The starting design was an 82-residue helical minibinder that lay against a PadR family transcriptional regulator by way of its third, fourth and fifth helices.

Target sequence: MRECCDMRGFLSFIVLRLISKKSMSGHELSQEIKKRKGSKPSPGTIYPVLKALSENGFIEEIKDKGKIKKYRLTKKGKKELEIATVKFCQIFYDMKDEFGRRC

Starting design: GEEELKEIEKKLEEASKIPDLNEASRIFVEQFKILEKEGDAELAERLLKSEAGKKLFIILIKRGPDDVVWNVMEAFYRAVMQ

Binder helix 5 made the broadest contact. Its Trp70 lay among target Phe10, Leu11, Ile14, Ile33, Arg36 and Lys37, while its Tyr77 met the target's Arg8–Gly9 loop and neighbouring phenylalanines. Helices 3 and 4 covered a hydrophobic stretch formed by target Ile91, Phe92, Met95 and Phe99. Every structure and every verdict on binding here came from prediction, with nothing measured. Each binder mutant was compared with the incumbent, the best design up to that point.

The first mutant combined Glu30→Lys, at a helix 2 position with no stable target contact, and Val80→Leu in helix 5, where valine touched target Ile91. Predicted affinity was essentially unchanged, and the starting design stayed. Leu80 kept a backbone hydrogen bond to target Lys87 and added packing against Lys87 and Phe88, which suggested room for a larger side chain but little reward for it.

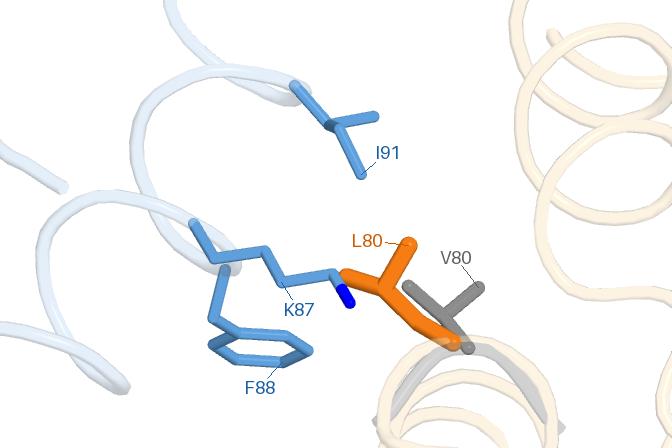
Val80→Leu beside target Lys87, Phe88 and Ile91, with the old side chain in gray, the new one in orange and target residues in blue. Throughout, dashed lines are the polar contacts of just the one model drawn; the text follows the consensus of the predictions, so the two can differ.

Glu74→Trp and Phe76→Tyr came next, both in helix 5. The glutamate had rested on target Phe10, and the phenylalanine on target Phe88, Ile91 and Phe92. The pair was predicted to be severely damaging, and the mutant could not be placed reliably. A bulky indole may have crowded the interface, or a hydroxyl may have been buried without a partner; the two effects could not be separated.

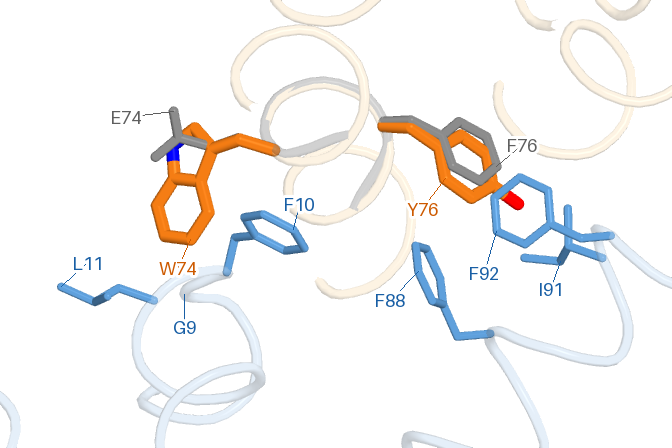
Phe76→Tyr and Glu74→Trp, overlaid on the earlier pose, with target Phe10, Phe88, Ile91 and Phe92.

Tyr77→Ser replaced a residue that hydrogen-bonded to the backbone of target Met7 and contacted target Arg8, Gly9, Phe10, Phe13 and Phe88. Predicted affinity decreased. No dependable pose emerged, but serine was probably too short to fill the space among the aromatic rings, despite retaining a hydroxyl.

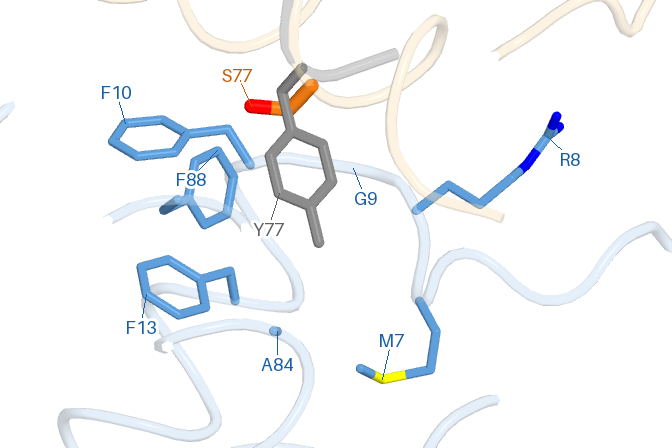
Tyr77→Ser with target Met7, Arg8, Gly9, Phe10, Phe13 and Phe88.

In helix 4, Arg63→Lys altered a residue with no lasting hold on the target. The exchange was predicted to be tolerated, without displacing the incumbent. Lysine kept the positive charge and likewise found no steady partner.

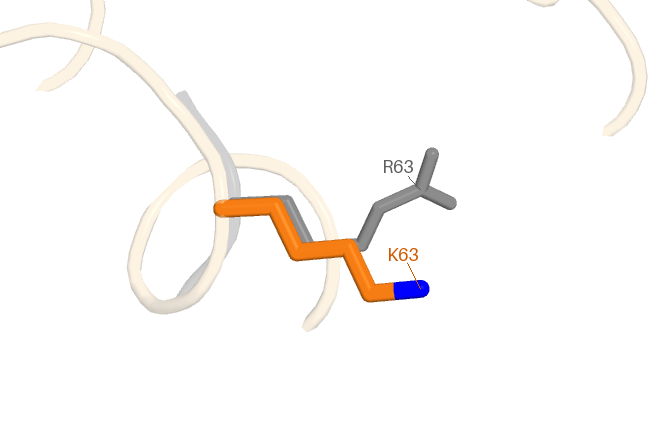
Arg63→Lys, with no target residue near enough to be drawn.

Phe76→Ile put a branched aliphatic side chain where the ring had met target Phe88, Ile91 and Phe92. It was predicted to be advantageous, and this mutant became the incumbent. Ile76 touched only target Phe92, so the gain did not come from a wider reach. The smaller side chain may have let helix 5 settle more comfortably while keeping the site hydrophobic.

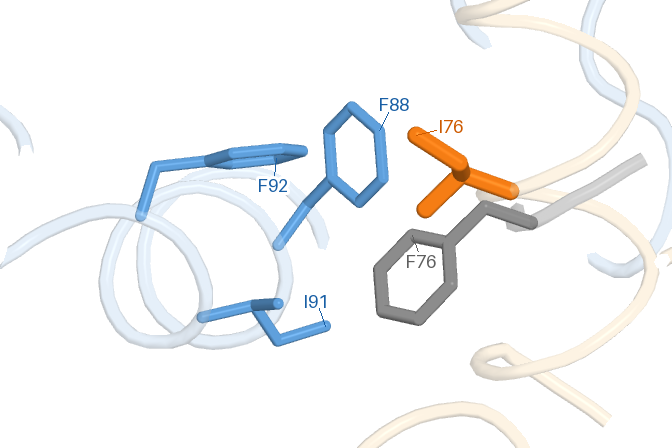
Phe76→Ile facing target Phe88, Ile91 and Phe92.

Leu48→Ile was tried in helix 3, where leucine lay against target Phe92 and Met95. Predicted affinity held level, and the mutation was not kept. Ile48 contacted target Ile91 instead, and binder Tyr77 picked up packing with target Met7. One hydrophobic arrangement seemed about as good as the other.

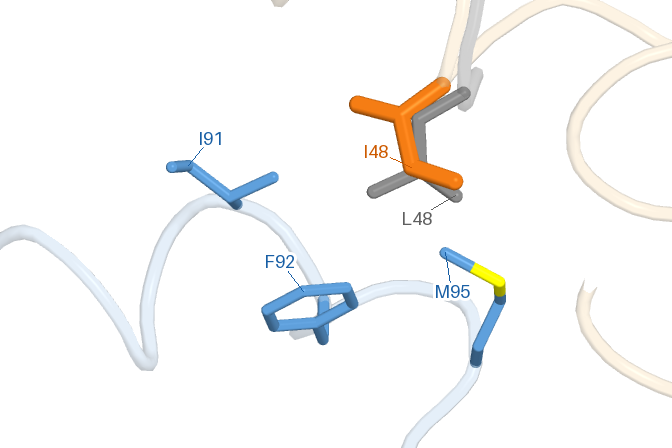
Leu48→Ile near target Ile91, Phe92 and Met95.

At the binder's C-terminus, Met81→Glu was paired with Gln82→Glu. The methionine had covered target Ala84, Lys87 and Phe88, whereas the glutamine only grazed target Arg8. A large predicted loss followed, with no trustworthy pose. Placing a carboxylate on a largely nonpolar patch was a plausible cause, even with basic residues nearby, though neither mutation was tested alone.

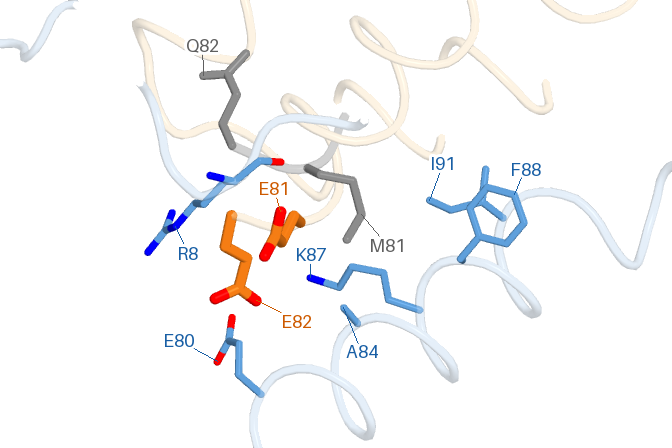
Met81→Glu and Gln82→Glu with target Arg8, Ala84, Lys87 and Phe88.

Asp67→Trp changed a helix 5 residue whose backbone hydrogen-bonded to the backbone of target Lys37. The result was predicted to be neutral, so aspartate stayed. Trp67 only brushed that lysine and no longer showed the bond, suggesting that little depended on this contact.

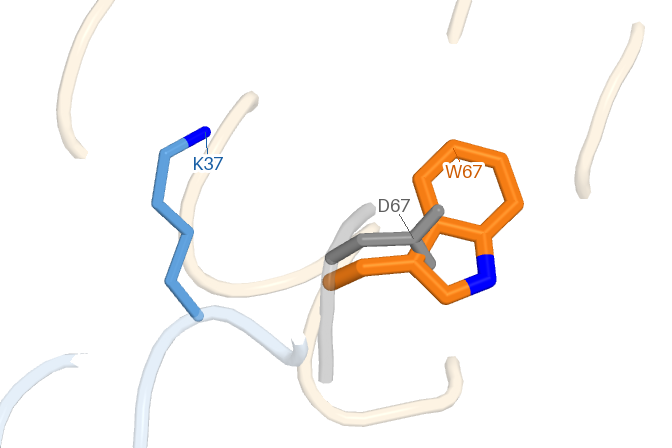
Asp67→Trp next to target Lys37.

Trp70→Tyr and Glu74→Phe altered two neighbours of target Phe10, with the tryptophan also spanning target Leu11, Ile14, Ile33, Arg36 and Lys37. Predicted affinity decreased sharply, and the binder's placement became uncertain. Tyrosine may have underfilled the site of the broad indole, although the new ring at position 74 could also have interfered.

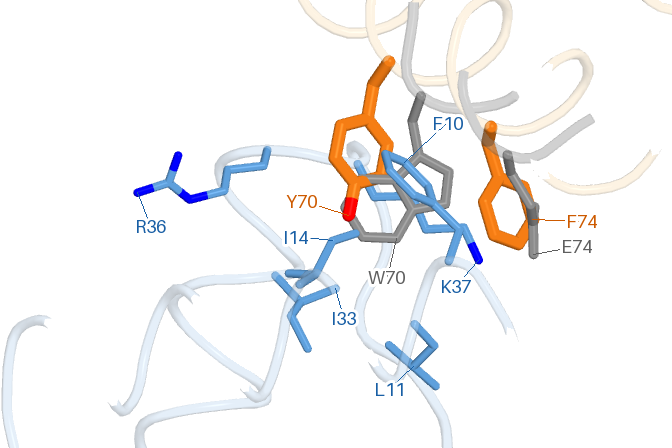
Trp70→Tyr and Glu74→Phe with target Phe10, Leu11, Ile14, Ile33, Arg36 and Lys37.

Ile58→Asn and Lys62→Glu involved helix 4 residues that both met target Glu98, the lysine only faintly. Together they were predicted to be tolerated, and the incumbent stood. Asn58 lay against target Phe99, Glu62 had no persistent partner, and binder Tyr77 added packing with target Met7. This edge of the interface appeared to accept polar side chains.

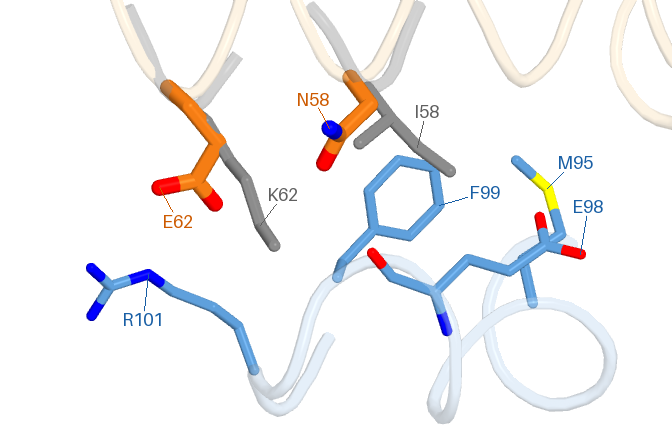
Ile58→Asn and Lys62→Glu near target Met95, Glu98, Phe99 and Arg101.

The next mutant carried Lys54→Ala in helix 4 and Asp66→Lys in helix 5. The lysine had leaned on target Met95, and the aspartate had skimmed target Lys35 through Gly38. There was a large predicted gain, and both mutations entered the incumbent. Lys66 hydrogen-bonded to the backbone of target Lys35 and lay along Arg36 and Gly38. Ala54 kept slight contact with target Met95, and binder Tyr77 gained packing with target Met7. A long, positive side chain may have suited the exposed carbonyls at the end of the target helix, but trimming position 54 could also have contributed.

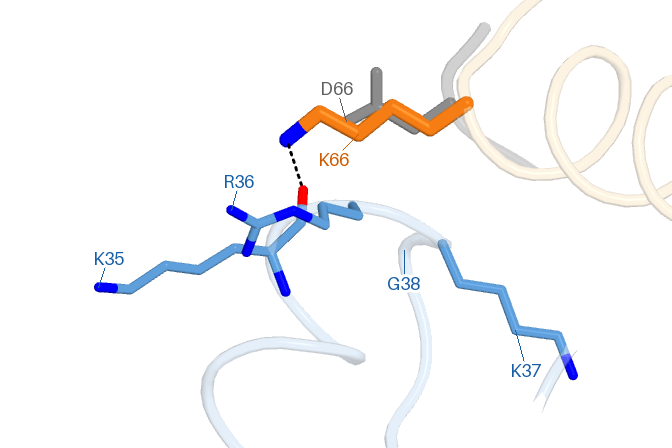
Asp66→Lys alongside target Lys35, Arg36, Lys37 and Gly38.

Ile58→Val shortened a contact with target Met95 and Glu98, while Tyr77→Arg replaced the ring lodged between the target's Met7–Gly9 stretch and its phenylalanines. The combination was predicted to be strongly damaging. Arg77 kept the hydrogen bond to target Met7 but lost packing with Met7 and Gly9, and Val58 scarcely reached target Glu98. Binder Val80 and Met81 lost target Phe88 and Ala84, respectively. A new salt bridge from binder Arg78 to target Glu3 evidently did not compensate, perhaps because a flexible, charged residue filled the tyrosine's site poorly.

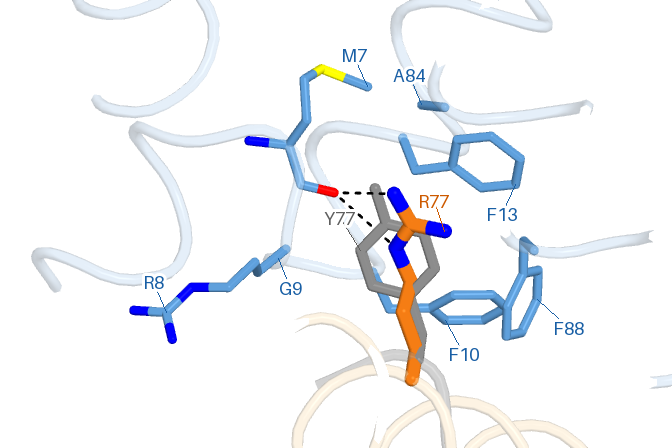
Tyr77→Arg among target Met7, Arg8, Gly9, Phe10, Phe13 and Phe88.

Phe57→Ile and Trp70→Glu exchanged two aromatics, the first on target Phe92, Met95 and Phe99, the second in the site around target Leu11, Ile14 and Ile33. The predicted loss was large, and no convincing pose remained. Both mutations removed nonpolar surface and one put a charge in its place, so either could have been responsible.

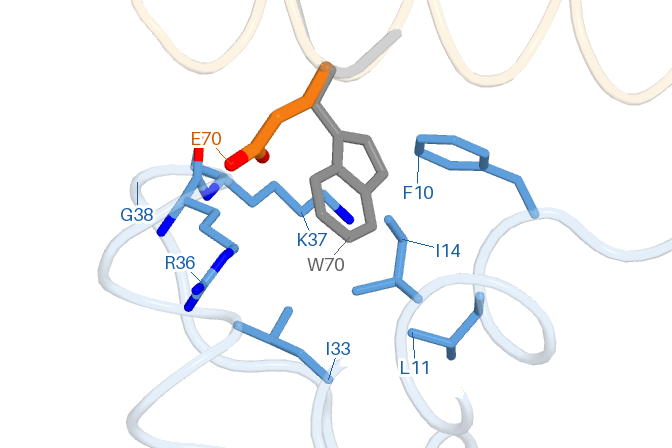
Trp70→Glu, superimposed on the earlier pose, with target Phe10, Leu11, Ile14, Ile33, Arg36 and Lys37.

In helix 3, Glu45→Leu and Lys49→Phe replaced two charged residues that touched target Ile91. Predicted affinity decreased steeply. Both new residues still met Ile91, and Phe49 also reached target Met95, but binder Ile58, Tyr77 and Val80 lost packing with target Met95, Met7 and Phe88, respectively. The added hydrophobic bulk may have shifted the binder at the expense of its fit elsewhere.

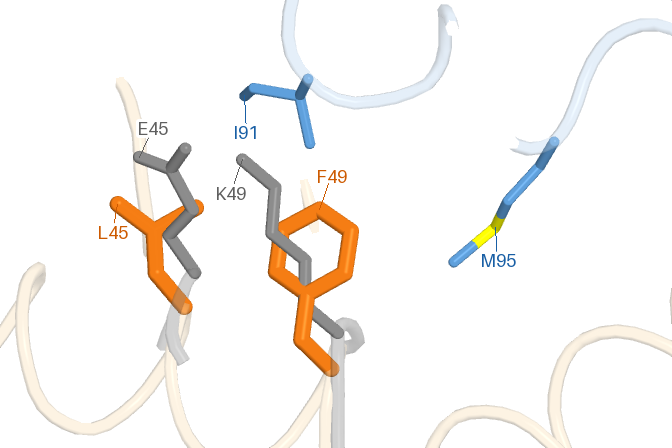
Lys49→Phe and Glu45→Leu beside target Ile91 and Met95.

Lys62→Arg, at a contact with target Glu98, was combined with Tyr77→Trp, at the site bordered by target Met7 through Phe10. This mutant was predicted to be damaging. Arg62 formed a salt bridge with target Glu98. Trp77 kept the hydrogen bond to target Met7 but traded packing on Met7, Arg8 and Gly9 for target Ala84 and Ile91. Binder Met73 gained target Phe99, while binder Lys49, Ile58 and Val80 each gave up hydrophobic packing. The larger ring possibly fitted the loop less well than tyrosine had.

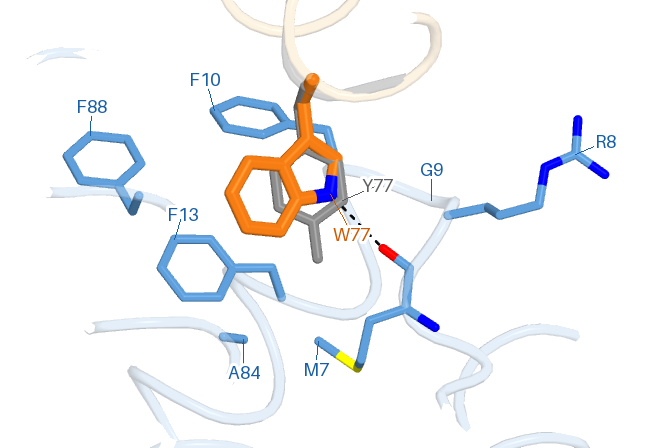
Tyr77→Trp with target Met7, Arg8, Gly9, Phe10, Phe13, Ala84 and Phe88.

Leu48→Ile then returned, this time with Arg78→Asn in helix 5. The leucine had sat on target Phe92 and Met95, and the arginine had only glanced off target Arg8 and Gly9. Predicted affinity increased, and both mutations were carried forward. Ile48 packed against target Ile91 and Phe92, and Asn78 hydrogen-bonded to the backbone of target Phe10, although binder Tyr77 and Val80 lost packing with target Met7 and Phe88. The earlier neutral result for Leu48→Ile pointed toward the asparagine's bond as the reason, but the surrounding sequence had changed since then.

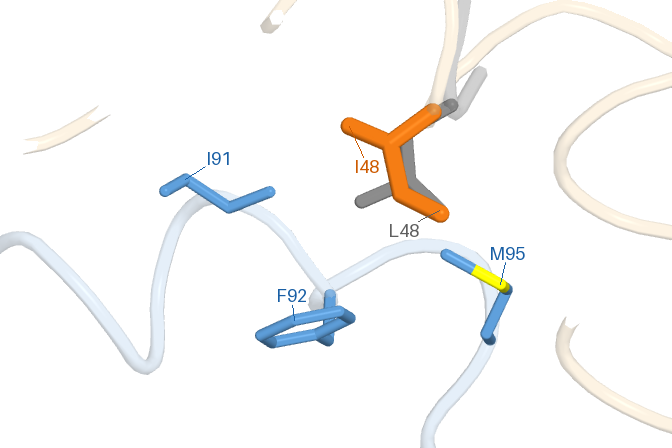
Leu48→Ile against target Ile91, Phe92 and Met95.

Ala41→Pro affected a helix 3 position without a regular target contact. Predicted affinity stayed about the same, and alanine was retained. Proline made no steady contact either, and it probably sat early enough in the helix to avoid disrupting it.

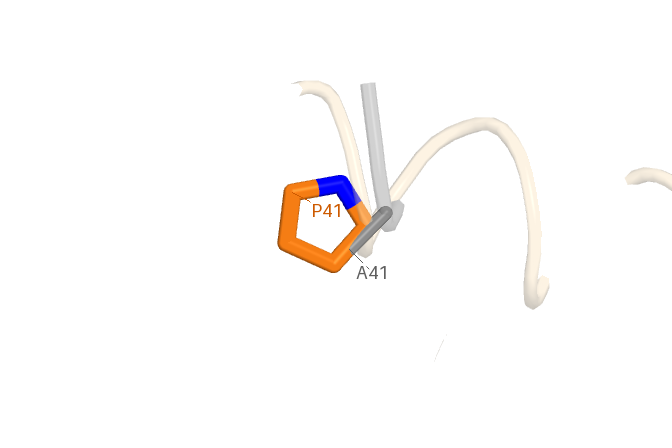
Ala41→Pro, with no target residue within drawing distance.

Ile48→Gly removed the side chain resting on target Ile91 and Phe92. The outcome was a predicted loss. Gly48 made only marginal contact with target Met95, and binder Met73 lost its packing with target Phe92. The position apparently needed the nonpolar bulk that leucine or isoleucine supplied, and glycine may also have loosened the helix.

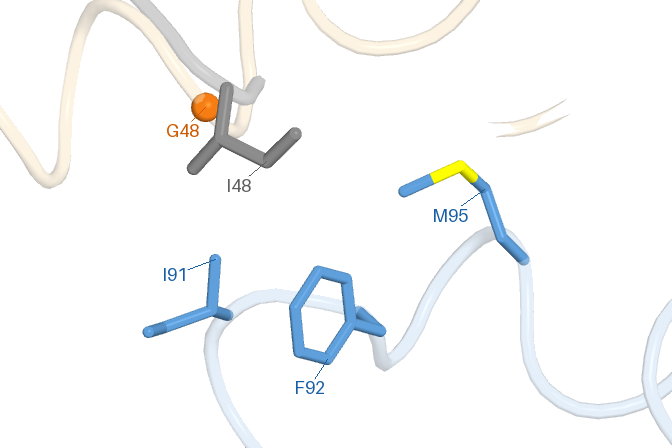
Ile48→Gly opposite target Ile91, Phe92 and Met95.

Ile48→His and Ile76→Gln made polar substitutions at two residues that shared target Phe92, the former also touching Ile91. They were predicted to be highly damaging. His48 kept both contacts and hydrogen-bonded to the backbone of target Ile91, but Gln76 hardly reached Phe92. Binder Lys49 and Ile58 lost target Ile91 and Glu98, and binder Met81 traded target Ala84 for Ile91. Burying polar groups on this hydrophobic face likely cost more than the hydrogen bond returned.

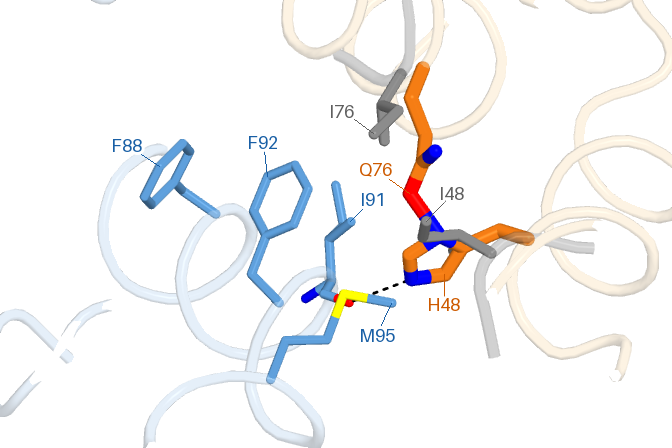
Ile48→His and Ile76→Gln with target Phe88, Ile91, Phe92 and Met95.

The best design overall carried Leu48→Ile, Lys54→Ala, Asp66→Lys, Phe76→Ile and Arg78→Asn. It showed a large predicted gain over the start, and its interface was modelled with confidence.

Final design: GEEELKEIEKKLEEASKIPDLNEASRIFVEQFKILEKEGDAELAERLIKSEAGAKLFIILIKRGPKDVVWNVMEAIYNAVMQ

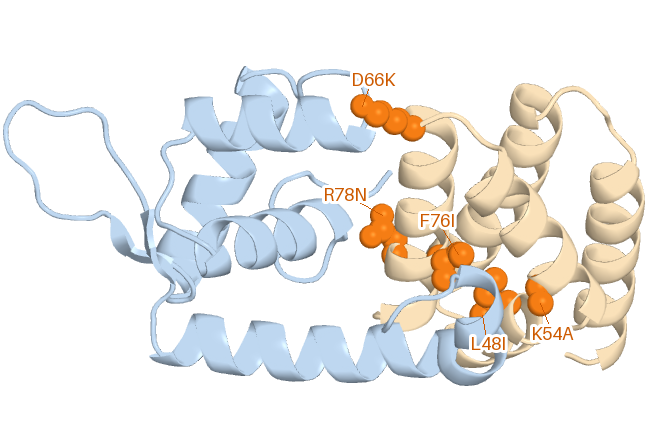
The whole final complex, with the target in pale blue, the binder in pale orange and the side chains that differ from the start as orange spheres.

The predictions favored a binder built around two aromatic residues on helix 5: Trp70 in the site lined by target Phe10, Leu11, Ile14 and Ile33, and Tyr77 against target Gly9, Phe10, Phe13 and Phe88. Every mutant that replaced either was predicted to lose affinity, though only Tyr77 was changed alone. Along the target face from Ala84 to Phe99, they favored fitted nonpolar side chains, with isoleucine over phenylalanine at binder position 76 and isoleucine or leucine at 48. Binder Phe57, Met73, Val80 and Met81 completed that surface. At the rim, the preferred design had Lys66 and Asn78 hydrogen-bonding to the target backbone and a small Ala54, each introduced as part of a pair.

The clearest things to avoid were very small residues at binder positions 48 and 77. On the evidence of paired mutations, the predictions also disfavored polar groups at 48 and 76, acidic residues at 70 or the C-terminus, arginine or tryptophan at 77, aromatics at 74, and added hydrophobic bulk at 45 and 49. Some changes at 30, 41, 58, 62, 63, 67 and 80 were tolerated, and an extra contact or salt bridge was no guarantee of higher predicted affinity.